This site on an HPF/RaiA family ribosome-associated protein is crowded with charge. Its helices and loops mix arginines and lysine with glutamates and a few tyrosines, and an antibody must compensate for the water it strips from them.

Target: MKYTENYEGIKLDVQAVDINVDAAVQERIRKLLSRLGRYYRGITHADVYLEDKDTKSTKQKQVSIRLGVAGQDPFAAEYGDEFMALLAAVEEKLRRQLEKR

Starting antibody Fv: VH: QVQLQQSGSELVRPGASVKLSCKASGYNFKSGISHWVKQRPGQGLEWIGTIQPVERRAYYDEKFKNKATLTVDTSSSTAFMQLSSLTSEDSAVYFCTREVFNPDLGADVDYWGQGTLVTVSA VL: QAVVTQESALTTSPGETVTLTCRSSTGAITLKDDVNWVQEKPDHFFTGLIGDTNIRMPGVPARFSGSLIGHKAALTITGAQTEDESVYFCALFYKVHYVFGGGTKLTVL

The predicted pose of the binder on its target:
């Protein structure tokens, strides 16, 4: 699944590798952008990557997000069992990187 | 303990300017966003504007964009609001408040300063 | 230009349930909106009660709850207490702005 949208002035690019993400996860991504953009208005785009690995020895989801800003782009990745929890953790990591600027 | 300590009351003449301060303590100043609010007697609250401490960009309600100027000093954890070209309409109590960033709670104005009374008199 | 409207005054009694509402001139308030409820006690003592429409802030008594009712935001006090006599403001976050309602004076008799 792959899509692009303009959300509240931020260009959102989402790539879900060999999976489709449900509407709840898509809305959580939008909520993440809304809250980070409220904190830091200089965000112009976001690249969101989602993956769901399901192997014999590993069941692991991944979320990574890169934010386009002036200067160095914030980036965070998380691995675990549920996309919703990973998105919350990535959001917090991105917020902390924006804080340190 | 989170605290927002505002500067003392001001008595000023029409046409003057005044600069109000709001010193934050008990949290990382860069983790929150400062907002300023006006309250006139017998009236509700009016949002004036916001400034975030990292980007240092201020945003104003339309009716205040030529009245108020918001700044921050992150080294002293202090937010400032300057009011210019004062008239009797500017006589009010002015509050600073903190918006927390929380992935689970969203943006919330949870702690408020004690207010600064500004009186504009001839 | 958004205008947020609240009841100007409400009266309740100890132990009763009372609901305060908050309406926006720009349209229905939905889960995509962020509504804050703030209490003003005497001497300009403001505290936040509810954030993000329905999230109770730490230390706020469980009798306070936020919700959506129809196209409005609502603050419900279940089992009102005499110390709940206050002015209550809703604030609607819209892009970068908060828009405050006029406040509801709650009397508890």

Numbering runs sequentially along each chain. All structures and outcomes here are computed predictions about the interface, not measurements.

## Round 1

The heavy chain takes tryptophan in place of Ser31, which grazes target Tyr39, Arg95 and Glu99, and methionine in place of Ile33, which rests on Tyr39. Predicted binding worsens. No reliable pose emerges, so crowding is only a guess, and the starting design remains the parent sequence.

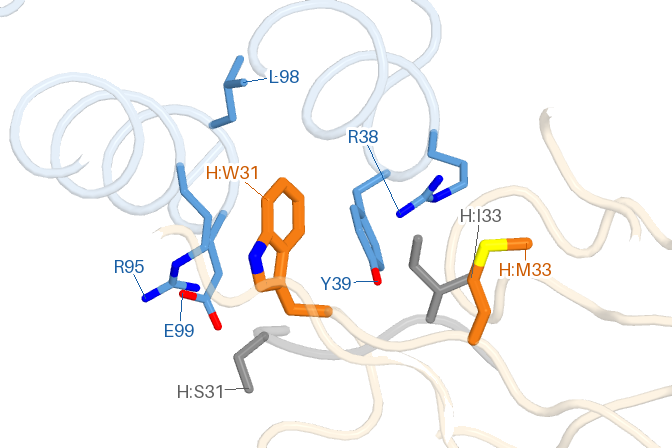
Heavy-chain Trp31 and Met33 near target Tyr39 and Arg95, with old side chains gray, new ones orange and target residues blue. Here and below, any dashes link polar atoms that lie close in one sampled model; the text follows the consensus of the predictions, so the two can differ.

## Round 2

Aspartate goes in place of heavy-chain Glu99, which salt-bridges target Arg38, and lysine in place of heavy-chain Phe101, which lies against target Arg35, Leu36, Glu91 and Arg95. Modelled affinity decreases relative to the parent sequence. The pose is uncertain, but a shorter acid might miss Arg38, and the arginines might repel lysine.

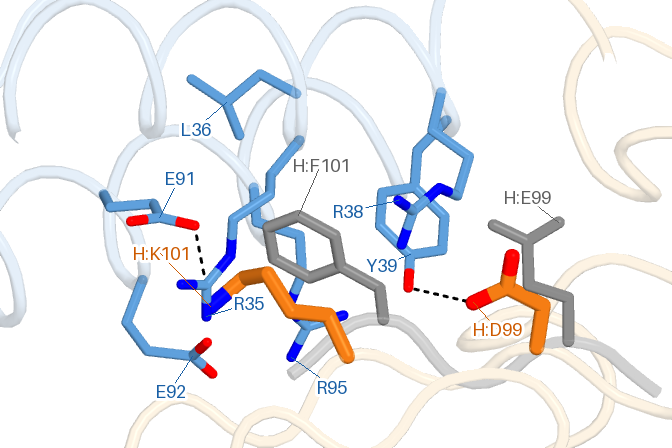
Heavy-chain Asp99 and Lys101 with target Arg35, Arg38 and Arg95.

## Round 3

The heavy chain takes aspartate in place of the lightly engaged Ser31 and alanine in place of Pro103, which touches target Glu92 and hydrogen-bonds through its backbone to target Arg35. Under these edits, expected affinity goes down. There is no dependable pose; losing proline may loosen the loop.

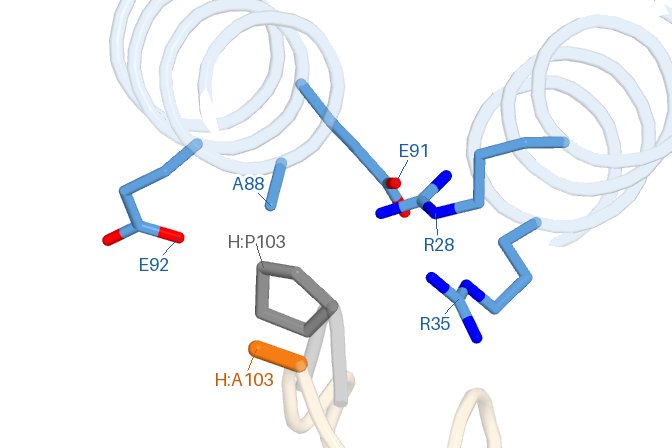
Heavy-chain Ala103, overlaid on the parent pose, near target Arg35 and Glu92.

## Round 4

Leucine goes in place of heavy-chain Ile33, beside target Tyr39, and alanine in place of heavy-chain Phe101, against target Arg35 and Arg95. Think of this as a predicted downgrade to binding. The variant cannot be placed confidently, though removing the ring plausibly costs packing.

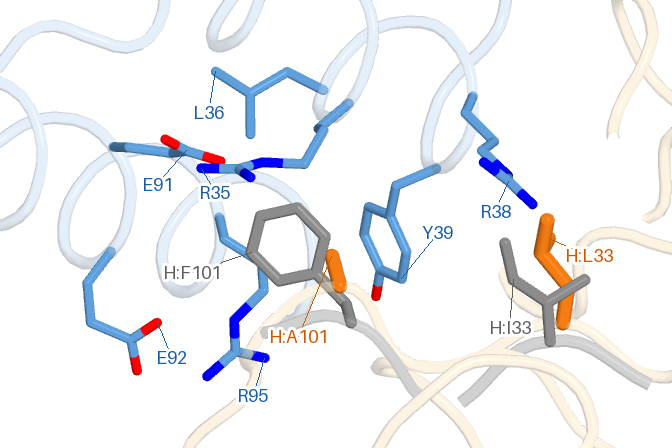
Heavy-chain Leu33 and Ala101, overlaid on the parent pose, with target Arg35, Tyr39 and Arg95.

## Round 5

The heavy chain takes phenylalanine in place of Ile33, on target Tyr39, and methionine in place of Val54, on target Glu99 and Arg101. Computed binding weakens. Either larger side chain might fit poorly, but no trustworthy pose shows it.

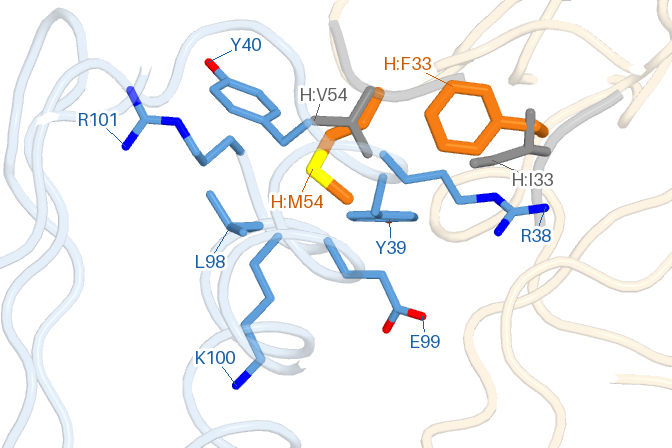
Heavy-chain Phe33 and Met54, overlaid on the parent pose, with target Tyr39, Glu99 and Arg101.

## Round 6

The light chain takes leucine in place of Phe93, which leans on target Arg38, and glycine in place of His97, which has no steady contact. Predicted affinity falls below that of the parent sequence. The geometry is unresolved; a lost ring against arginine or a floppier loop could be responsible.

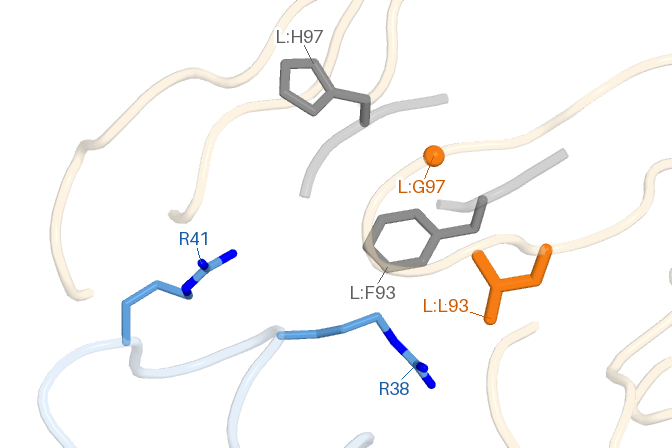
Light-chain Leu93 and Gly97 with target Arg38 and Arg41.

## Round 7

Glutamine goes in place of heavy-chain Glu55, which contacts target Tyr40 and Arg41 and hydrogen-bonds to the backbone of Arg41 and Gly42. Leucine goes in place of heavy-chain Arg57, which brushes Arg41. Under this pair, modelled affinity goes up sharply, and both edits are carried forward.

Gln55 keeps the packing and the Arg41 backbone bond, while Leu57 settles against Arg41, probably trading charge repulsion for nonpolar contact. Elsewhere, heavy-chain Asn28 gains a hydrogen bond to target Glu99, and light-chain Tyr98 loses its bond to target Arg38. Neither edit can be credited alone.

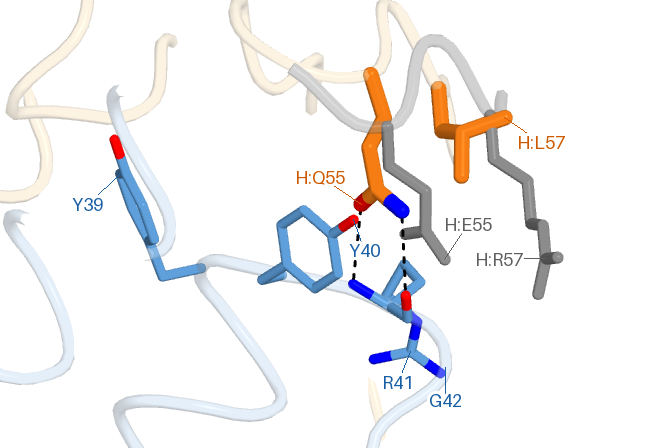
Heavy-chain Gln55 and Leu57 with target Tyr40, Arg41 and Gly42.

## Round 8

The heavy chain takes tryptophan in place of Ser31, still skimming target Tyr39, Arg95 and Glu99, and glutamine in place of Tyr59, which packs against and hydrogen-bonds to target Arg41. This amounts to a large downgrade in predicted binding. Trp31 makes only glancing contact, Gln59 keeps the packing without the hydrogen bond, and heavy-chain Asn28 releases target Glu99. The added bulk apparently does little to repay these losses.

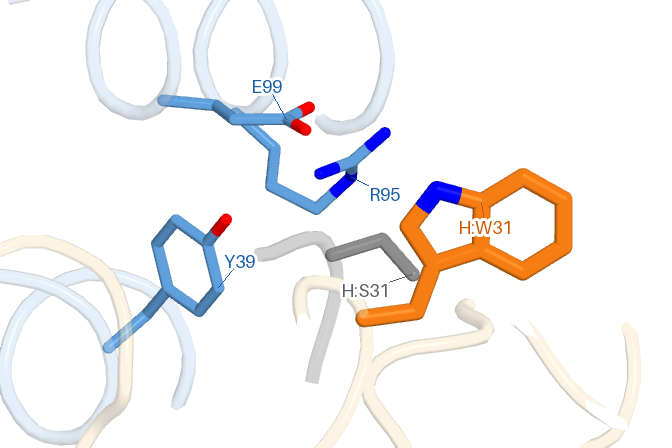
Heavy-chain Trp31 with target Tyr39, Arg95 and Glu99.

## Round 9

Methionine goes in place of heavy-chain Gln52 and glycine in place of heavy-chain Gln55. These glutamines hydrogen-bond to the target backbone at Tyr39 and Arg41, respectively. Computed binding worsens greatly. No pose is convincing, but neither replacement has a side chain suited to those bonds, which may explain the loss.

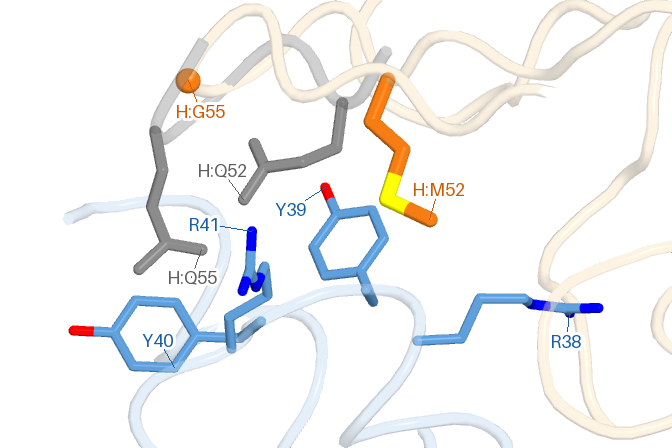
Heavy-chain Met52 and Gly55 with target Tyr39, Tyr40 and Arg41.

## Round 10

The heavy chain takes valine in place of Gln52, bonded to the backbone of target Tyr39, and tryptophan in place of Phe101, now among target Arg35, Arg38, Tyr39 and Arg95. Expected affinity drops far below that of the parent sequence. Without a firm pose, a missing hydrogen bond and an oversized ring remain conjectures.

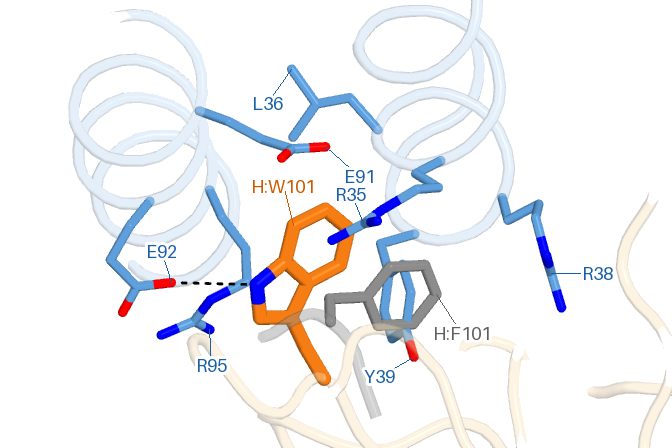
Heavy-chain Trp101 with target Arg35, Arg38, Tyr39 and Arg95.

## Round 11

Phenylalanine goes in place of heavy-chain Ile33, on target Tyr39, and alanine in place of heavy-chain Asp108, which salt-bridges target Arg38. With these edits, predicted affinity goes down steeply. Phe33 reaches Arg38 as well as Tyr39, but Ala108 makes no steady contact, and light-chain Asp34 leaves Arg38 for target Lys31 and Arg35. Depriving Arg38 of acidic partners may outweigh the added packing.

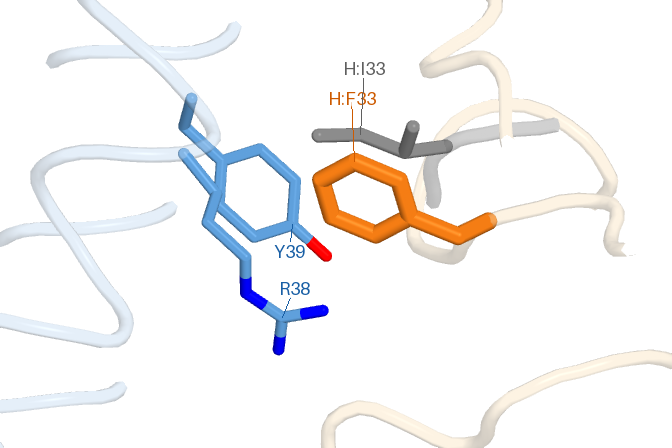
Heavy-chain Phe33 with target Arg38 and Tyr39.

## Round 12

Valine goes in place of heavy-chain Ile33, on target Tyr39, and asparagine in place of light-chain Lys95, which has no lasting contact. Think of this as a modelled upgrade to binding; both edits join the parent sequence.

Val33 still meets Tyr39, while Asn95 touches target Glu8 and hydrogen-bonds through its backbone to target Arg38. Light-chain Lys32 gains packing against target Tyr7 and Arg30. Shedding a positive charge may let the light chain approach, though the smaller valine could also help.

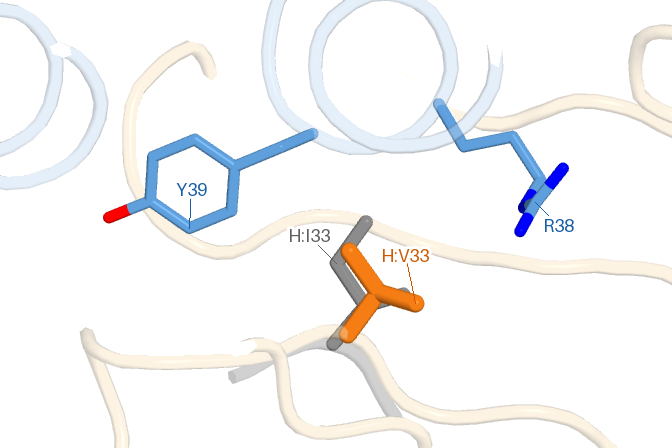
Heavy-chain Val33 with target Arg38 and Tyr39.

## Round 13

The heavy chain takes leucine in place of Asn28, hydrogen-bonded to target Glu99, and phenylalanine in place of Leu57, against target Arg41. Predicted binding becomes much worse. The structure is uncertain, but leucine's side chain cannot donate that bond, and the ring may fit badly.

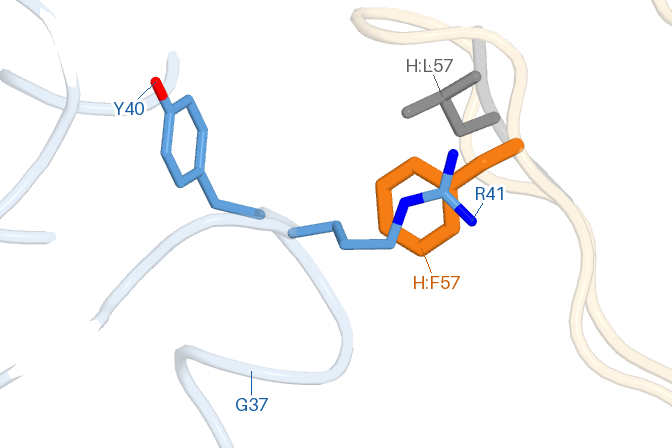
Heavy-chain Phe57 with target Gly37, Tyr40 and Arg41.

## Round 14

The heavy chain takes glutamate in place of Asn102, which has no regular target partner, and glycine in place of Ala107, which grazes target Arg35. Computed affinity increases over the parent sequence, and both edits are kept.

Glu102 sits near the like-charged target Glu92, and Gly107 makes no steady contact. Heavy-chain Tyr59 gains a hydrogen bond to the backbone of target Arg38, while heavy-chain Pro103 leaves Glu92. These contacts do not clearly explain the gain.

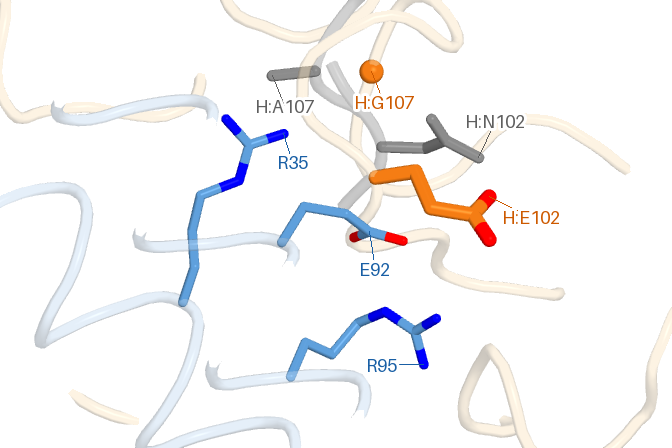
Heavy-chain Glu102 and Gly107 with target Arg35, Glu92 and Arg95.

## Round 15

Asparagine goes in place of heavy-chain Gly106, which lacks steady contact, and leucine in place of light-chain Phe93, against target Arg38. Under these edits, expected affinity goes down sharply. Asn106 stays unengaged and Leu93 still touches Arg38, but heavy-chain Val33 loses target Tyr39, and hydrogen bonds from heavy-chain Tyr59 and light-chain Thr30 disappear. Either edit may have shifted the wider fit.

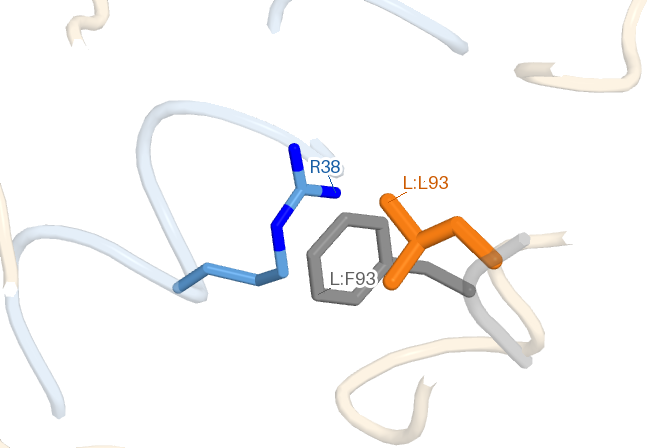
Light-chain Leu93 with target Arg38.

## What this target wants

The best design comes from round 14 and is predicted to bind far better than the start. It carries heavy-chain Val33, Gln55, Leu57, Glu102 and Gly107, with light-chain Asn95.

Final sequence: VH: QVQLQQSGSELVRPGASVKLSCKASGYNFKSGVSHWVKQRPGQGLEWIGTIQPVQRLAYYDEKFKNKATLTVDTSSSTAFMQLSSLTSEDSAVYFCTREVFEPDLGGDVDYWGQGTLVTVSA VL: QAVVTQESALTTSPGETVTLTCRSSTGAITLKDDVNWVQEKPDHFFTGLIGDTNIRMPGVPARFSGSLIGHKAALTITGAQTEDESVYFCALFYNVHYVFGGGTKLTVL

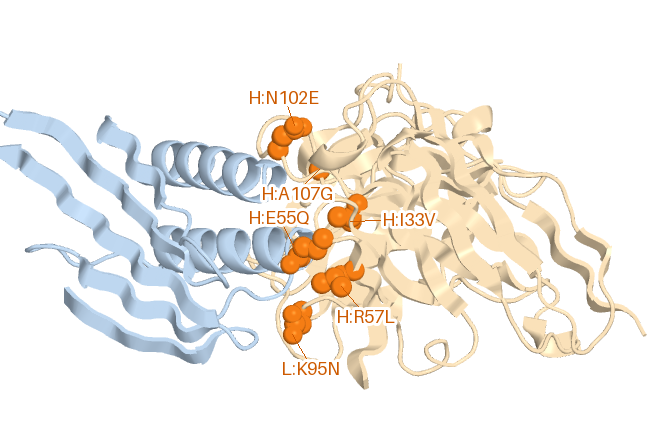
The final complex, with the target pale blue, the binder pale orange and side chains changed from the start as orange spheres.

The predictions favor meeting target Lys31, Arg35 and Arg38 with acids: heavy-chain Glu99 and Asp108, and light-chain Asp34 and Asp52. They also favor phenylalanine against the arginines, at heavy-chain 101 and light-chain 93, and a compact branched residue at heavy-chain 33 against target Tyr39. Around target Arg41 they prefer uncharged heavy-chain Gln55, Leu57 and Tyr59, and at the edges, asparagine at heavy-chain 28 and light-chain 95.

They argue against extra bulk at heavy-chain 31 and 33, positive charge at heavy-chain 57 and light-chain 95, and giving up those phenylalanines, acids or hydrogen-bonding side chains. Because every edit comes paired with another, each single-position preference remains an inference.